Reading a minibinder interface, one mutant at a time

The surface this binder covers is made of several loops, a little strand and short stretches of helix, with charged side chains scattered among aromatic and aliphatic ones. It belongs to a 3-keto-disaccharide hydrolase domain-containing protein from Cytophagales, and the sequence may be just one domain of that protein.

Target: MKSLVTLFLIYLFACQASAQTVRPDLHSPDIWNVTNRKTEIITESGKKVLRVNEAVNDGLVTLKDHSFVNGTIEFDVKGRNVLQKSFVGVAFHVQDAKHYEVVYFRPFNFMNPDTARRLRAVQYVSMPDYPWEKLRADTPGKYEKRVNPVPDAEDWFHAKIIVNGKSVKVFVNNATDPCLEVERLGTLASGNIALWTGNSSNGSFANLEITPARE

Starting binder, a helical protein of 71 residues: DDDLSDDALMREFRRYVAEIKRKFRDSVDPDELISLFRGMSSDNKRYVLRMFRRFDEDDLEELISMVRRLG

The predicted pose of the binder on its target:
């Protein structure tokens, strides 16, 4: 009797130790810390949308009371096809407004007629030591890639970011292959998750899901 | 790059600010950018100008963001 109960409790504990997806409510302002931005709660065709305004410098919408180590971050995002005015993504291992890793997109480059710009459609950076200009200058083409499949720059697309130890993989619209795969430049093992918008950029976010990895 | 005087660095940066003002007038305060650049270390001034020389005009919003970060 004790052995069967112990096996059952171990089984239940193992099942609960498996990854559990959380879906933070974008429409509950008390769970978010907003830095250098204003947000607007919108319902768009039945979708719960958080709209982030355009402002000078980068902005973060940080999930309170959540420590992310490894796992999968999924979200829907909509930018705009306006050159240099639509840097949108998600930050992880966030320590504060100046120290984080981020994967972001440049929707204005998705279908850009300039081939070189299309190669700069998804970006990884680790702030403050590894910003975009340093990575492009020192290791061109390593931390930024084209996005495949190519989304419409004026429409919603789905992003999936898998963080596993030193590995970061980025997938768009449920593709089976990553469009970006890098080794992390950040040295911290944990931190917050935030919705991210770059300088002079607005963006719309929906359907955030976080699935922690089992360690 | 080591040989340029602070006046030469300031003159070159003012040329870039004029271009930024022309292209991004509503999103940029030129006096802010000049003040930030003037306050930078010599090493950071040279770094900023090296990036402006390497990247094209269509990167200016990202380059402006770099100036604000370093100043």
């Amino acid at each position: 009797m004790k052995s069967l109960v112990t096996l059952f409790l171990i089984y239940l504990f193992a099942c609960q130790a498996s990854a559990q997806t959380v879906r933070p409510d974008l429409h509950s302002p008390d769970i978010w810390n907003v830095t250098n931005r204003k947000t607007e709660i919108i319902t768009e065709s039945g979708k719960k949308v958080l709209r982030v305004n355009e402002a000078v410098n980068d902005g973060l919408v940080t999930l309170k009371d959540h420590s992310f180590v490894n796992g999968t971050i999924e979200f829907d995002v909509k930018g705009r096809n306006v050159l240099q005015k639509s840097f949108v993504g998600v930050a992880f291992h966030v320590q504060d407004a100046k120290h984080y890793e981020v994967v972001y997109f440049r929707p204005f480059n998705f279908m850009n007629p300039d081939t070189a710009r299309r190669l700069r459609a998804v970006q990884y950076v680790s702030m403050p030591d590894y910003p975009w200009e340093k990575l492009r200058a020192d290791t061109p083409g390593k931390y930024e890639k084209r996005v495949n499949p190519v989304p419409d720059a004026e429409d919603w697309f789905h992003a999936k970011i898998i963080v596993n130890g030193k590995s970061v993989k980025v997938f768009v619209n449920n593709a089976t292959d990553p469009c970006l795969e890098v080794e992390r430049l950040g040295t911290l093992a944990s931190g917050n998750i935030a919705l991210w918008t770059g300088n002079s950029s607005n963006g719309s976010f929906a359907n955030l899901e976080i699935t922690p990895a089992r360690e | 790059d080591d040989d340029l005087s602070d006046d030469a660095l300031m003159r070159e940066f003012r040329r870039y600010v004029a271009e930024i003002k022309r292209k991004f007038r509503d999103s940029v305060d030129p006096d802010e950018l000049i003040s930030l650049f003037r306050g930078m270390s010599s090493d950071n001034k040279r770094y900023v100008l090296r990036m402006f020389r390497r990247f094209d005009e269509d990167d200016l919003e990202e380059l402006i963001s770099m100036v604000r970060r370093l100043g």

Every structure and effect described here comes from computer prediction, not from experiment. All mutations are in the binder, and each mutant is compared with the parent, the best design up to that point.

1. Q: In helix 4, L63 rests on target W132, while R69 lies against target M127 and P131 and forms a salt bridge with target E133. What do L63V and R69I do? A: They are expected to hurt. The mutant has no reliable placement on the target, so its contacts are unknown. Valine has less reach than leucine, and isoleucine cannot pair with an acid; either could explain the loss.

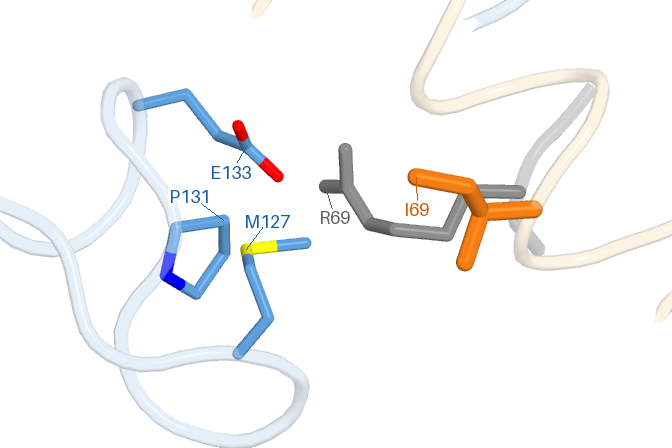
R69I, overlaid on the parent's pose near target M127, P131 and E133, with the old side chain gray, the new one orange and target residues blue. Only one of the repeated predictions is pictured each time, with dashes for its possible hydrogen bonds; the discussion ignores those that don't recur across predictions.

2. Q: Loop residue D56 pairs with target R117. E62, in helix 4, touches target Q84, F87 and W132 and forms a salt bridge with target R106. How does D56E with E62L fare? A: Predicted binding is reduced, and the docking is uncertain. D56E keeps its charge, so suspicion falls more on E62L, which would leave the target arginine without its acidic partner.

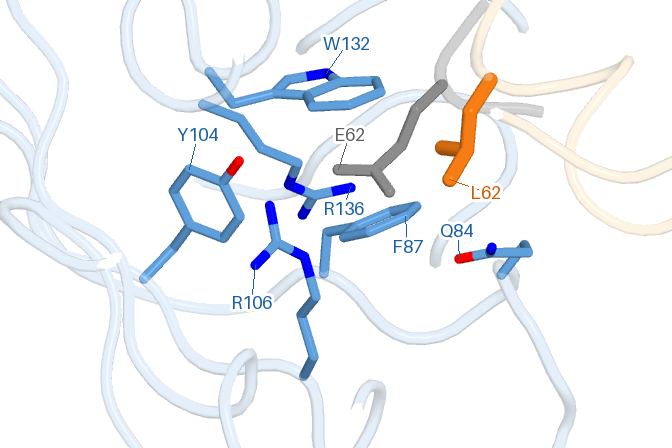
E62L among target Q84, F87, Y104, R106 and W132.

3. Q: F55, in the loop before helix 4, nestles against target W132, E133 and R136, and its neighbor D56 pairs with target R117. What follows from F55Y and D56Q? A: A predicted loss, with no dependable model of the complex. The added hydroxyl may fit poorly, or neutralizing the aspartate may cost a useful attraction.

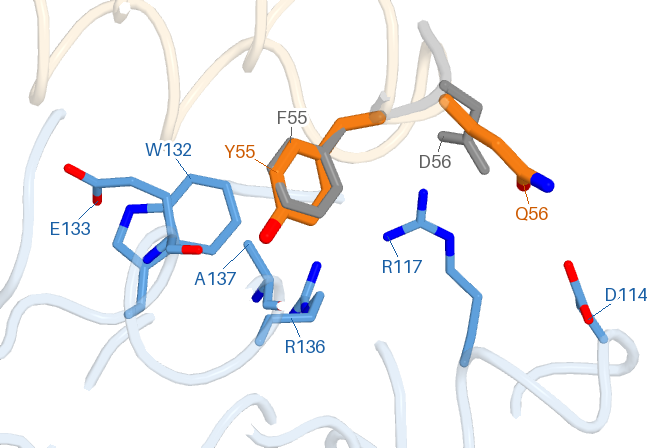
F55Y and D56Q, overlaid on the parent's pose near target R117, W132, E133 and R136.

4. Q: R54, in helix 3, leans on target A137, and S65, in helix 4, sits against target N199. What is the effect of R54Q and S65M? A: The pair is expected to hurt, and where the binder sits becomes unclear. Methionine may crowd a spot that held a small serine, though the shorter side chain at 54 could also matter.

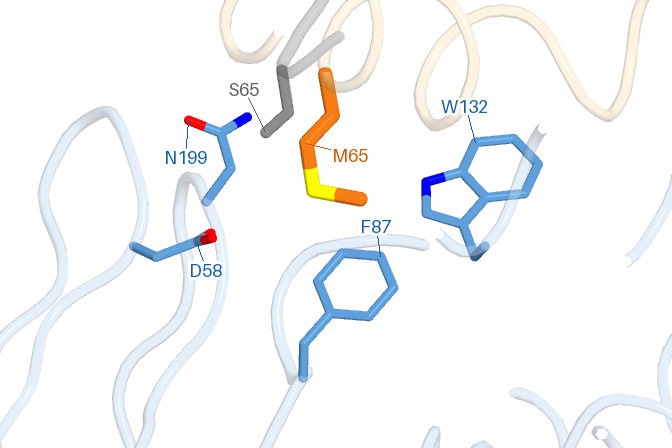
S65M near target F87, W132 and N199.

5. Q: E62 pairs with target R106, and both it and L63 contact target W132. What happens with E62I and L63S? A: Predicted binding is reduced, with no trustworthy pose to inspect. The mutations put a nonpolar group where a charge was paired and a small polar one against an aromatic ring, both plausible mismatches.

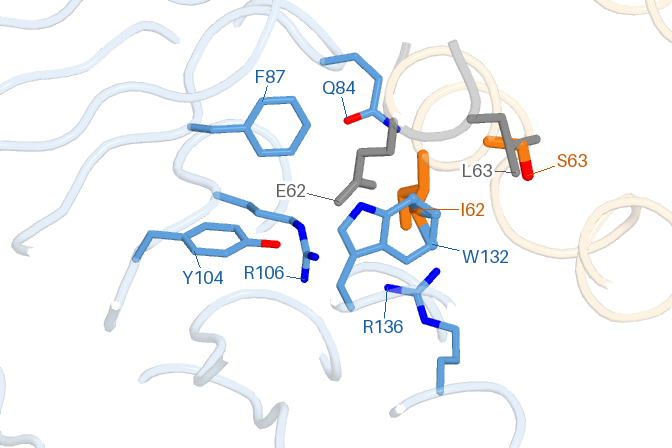
E62I and L63S beside target Q84, F87, R106 and W132.

6. Q: E61, in helix 4, touches target Q84, pairs with target K85 and hydrogen-bonds to target N199 and S200. E62 pairs with target R106. How do E61R and E62Q compare with the parent? A: They bring a predicted loss, and the binding geometry is unresolved. Two acids facing basic residues become a base and an amide, which probably trades attraction for some repulsion.

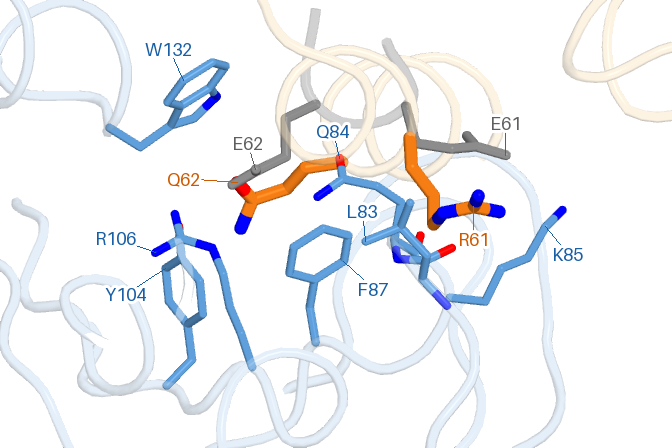
E61R and E62Q, overlaid on the parent's pose near target Q84, K85, F87 and R106.

7. Q: Loop residue S27 has no lasting contact with the target, and L63 rests on target W132. What do S27D and L63F do? A: They are expected to help, and this mutant becomes the parent. D27 makes no consistent contact either, and F63 only grazes the tryptophan. Binder E61 now presses against target S200, while binder D58 loses a backbone hydrogen bond to target Q84 and R69 leaves target M127. These contacts do not explain the gain, and neither mutation can be credited alone.

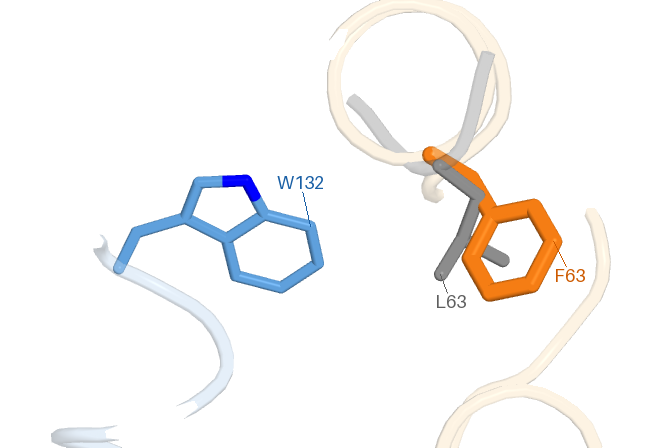
L63F next to target W132.

8. Q: F55 lies against target W132, E133 and R136, while E61 has polar links to target Q84, K85, N199 and S200. What comes of F55E and E61L? A: A large predicted loss, with no convincing docked arrangement. Glutamate at 55 removes an aromatic contact and brings an acid near target E133, a likely penalty. Leucine at 61 gives up a salt bridge, but this mutant cannot tell us whether that matters.

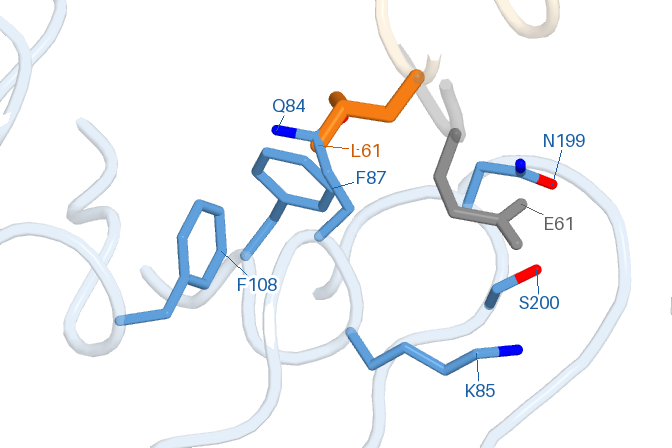
E61L, overlaid on the parent's pose near target Q84, K85, N199 and S200.

9. Q: S65 touches target N199, and R69 contacts target P131 and pairs with target E133. How does S65P with R69Q fare? A: Predicted binding is sharply reduced, and the binder cannot be placed with confidence. Proline lacks the backbone NH that a helix needs, so it may distort helix 4. Glutamine, like the earlier isoleucine at 69, cannot form the salt bridge.

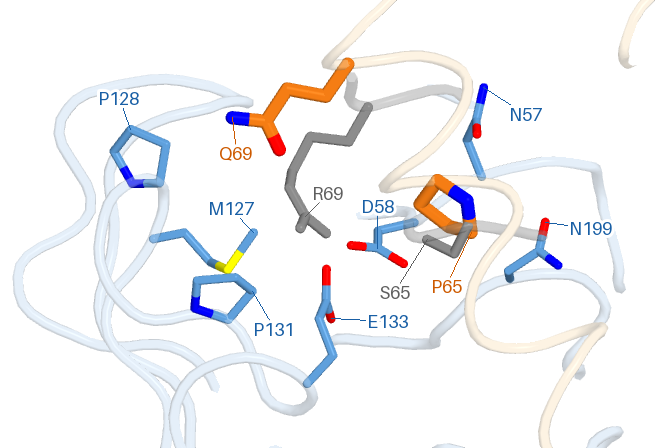
S65P and R69Q near target M127, P131, E133 and N199.

10. Q: E61 pairs with target K85 and hydrogen-bonds to target Q84, N199 and S200, while F63 just brushes target W132. What is the effect of E61L and F63L? A: A large predicted gain makes this the new parent, with D27 carried along. L61 lies against target Q84 and keeps a backbone hydrogen bond to target N199, and the restored L63 contacts target W132 and E133. Binder F24 now meets target L83 and Q84, and D27 pairs with target K85, although it also nears the like-charged target E54. Binder Y47 lets go of target E133, and E62 loses its backbone bond to target Q84. Better nonpolar packing may be the reason, with D27 taking over the lysine from E61. The two mutations share the credit, but since E61L is accommodated here, F55E becomes the likelier cause of the loss in mutant 8.

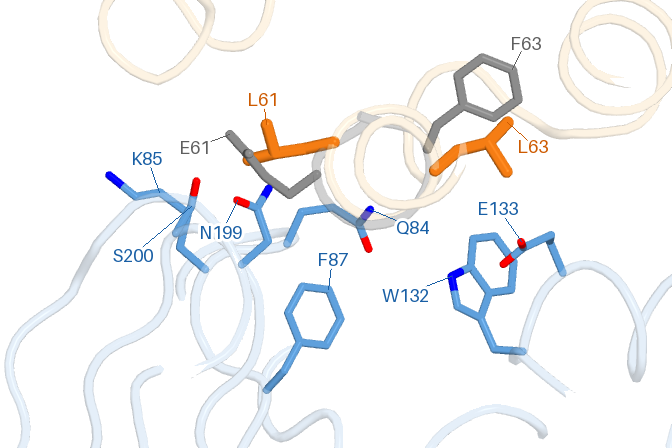
E61L and F63L among target Q84, K85, W132, E133 and N199.

11. Q: E62 now lies against target F87 and W132, hydrogen-bonds to target Y104 and pairs with target R106. S65 only skims target N199. What do E62Q and S65G do? A: They are expected to hurt. Q62 stays against both rings and makes hydrogen bonds to target Q84, W132 and N199, but loses target Y104 and R106. G65 has no regular contact, binder L61 leaves target Q84, and F24 leaves target L83. The lost salt bridge is a likely cause, and glycine may also loosen the helix.

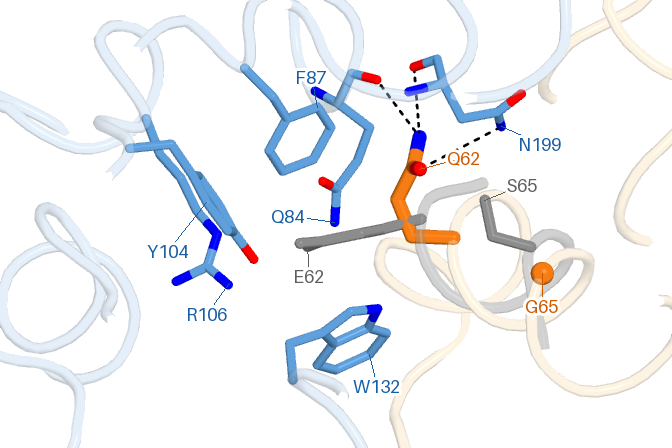
E62Q and S65G near target F87, Y104, R106, W132 and N199.

12. Q: R54 touches target A137 and hydrogen-bonds to its backbone, and L63 sits against target W132 and E133. What follows from R54Y and L63W? A: Predicted binding is greatly reduced, leaving no reliable pose. Tyrosine may be unable to reproduce the arginine's hydrogen bond. Tryptophan may also be too bulky at 63, even though phenylalanine was tolerated there in mutant 7.

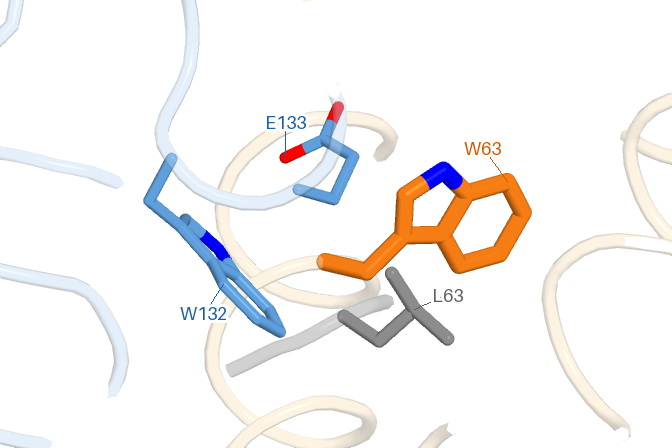
L63W, overlaid on the parent's pose beside target W132 and E133.

13. Q: R15, in helix 1, makes no sustained target contact, while E62 engages target F87, Y104, R106 and W132. How do R15G and E62Q fare? A: The result is a predicted loss. G15 stays out of the interface, and Q62 again exchanges target Y104 and R106 for hydrogen bonds to target Q84 and N199. The recurring shift points toward E62Q, though a glycine in helix 1 could have its own cost.

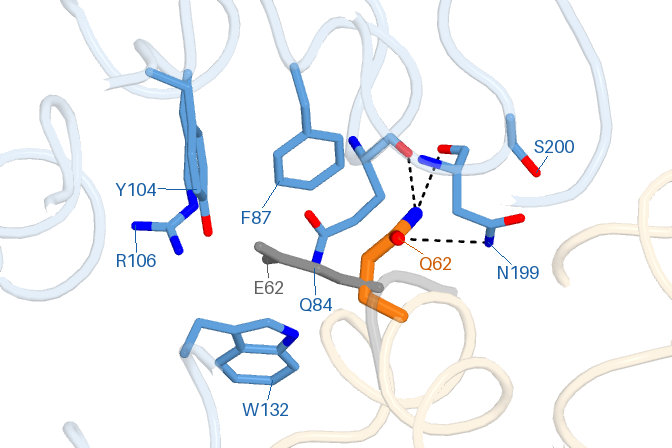
E62Q with target Q84, F87, Y104, R106 and N199.

14. Q: V48, in helix 3, has no persistent target contact, and E62 bonds to target Y104 and R106. What happens with V48A and E62Q? A: Predicted binding is reduced. A48 remains clear of the target, Q62 makes the same exchange, and binder L61 and R68 lose their packing against target Q84 and V56, respectively. Neutral hydrogen bonds seem a poor substitute for the charge pair, although alanine might also weaken the binder's fold.

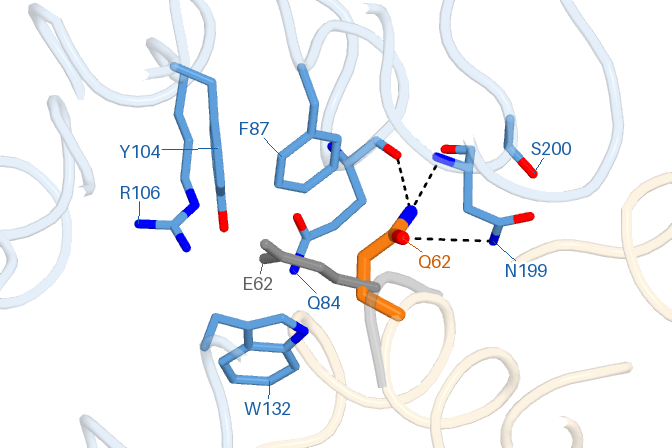
E62Q surrounded by target F87, Y104, R106, W132 and N199.

15. Q: R22, in helix 1, has no regular contact with the target, while E62 pairs with target R106. What is the effect of R22K and E62Q? A: This pair is expected to hurt. K22 makes no lasting contact, and Q62 once more gives up target Y104 and R106. Because R22K is a conservative swap outside the interface, this is the clearest hint that the charge at 62 matters, although E62Q is never tested alone.

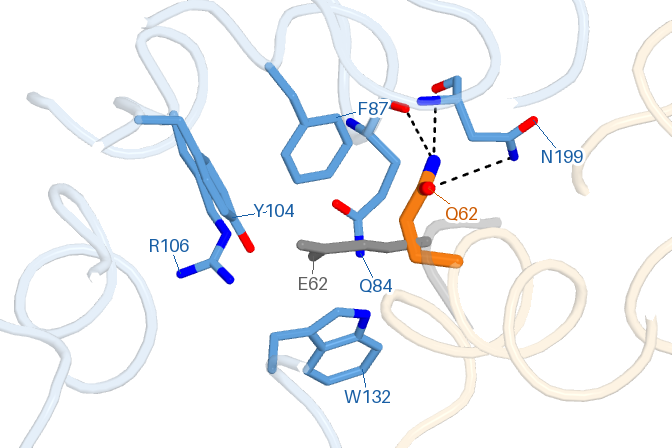
E62Q near target Q84, Y104, R106, W132 and N199.

16. Q: Neither R11, in helix 1, nor loop residue R25 keeps up a contact with the target. What do R11E and R25K do? A: Predicted binding is essentially unchanged, and the parent stays. The new residues also remain outside the interface, which probably explains why even a charge reversal has so little effect.

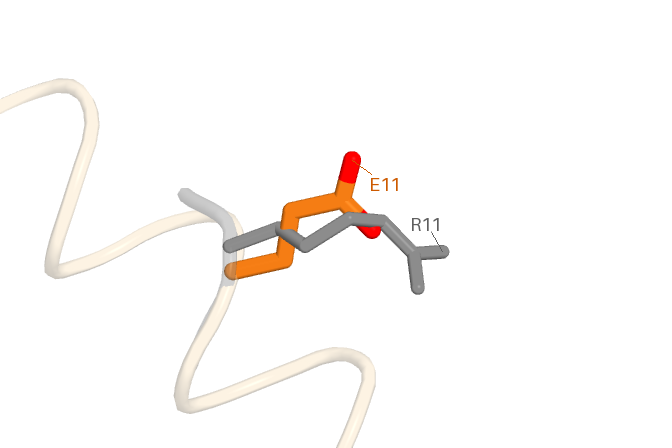
R11E, with no target residue close enough to be drawn.

The best design overall is mutant 10. It differs from the start only by S27D and E61L, since position 63 returns to leucine. Its interface is modelled with confidence, and its predicted binding is much improved over the start.

Final binder: DDDLSDDALMREFRRYVAEIKRKFRDDVDPDELISLFRGMSSDNKRYVLRMFRRFDEDDLLELISMVRRLG

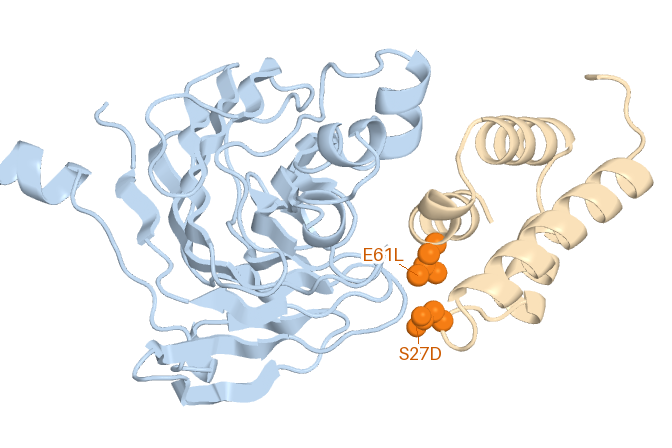
The whole final complex, with the target pale blue, the binder pale orange and the side chains that differ from the start as orange spheres.

What does this target want from a binder? The predictions favor an interface carried by helix 4 and the loop before it, with nonpolar side chains around target W132: phenylalanine at binder position 55 and leucine at 63. They favor matched charges nearby, most clearly binder E62 against target R106 and Y104. The best model also pairs binder D59 with target R117 and R136, though D59 is never varied, and binder R69 with target E133, and it keeps binder R54 on target A137. Near target Q84 and K85, the favored combination is leucine at 61 with aspartate at 27.

The predictions argue against removing the charge at 62 or 69, placing an acid at 55 or a base at 61, putting a small residue or tryptophan at 63, and replacing S65 with proline, glycine or methionine. Because the mutations all come in pairs, each of these single-position preferences remains an inference.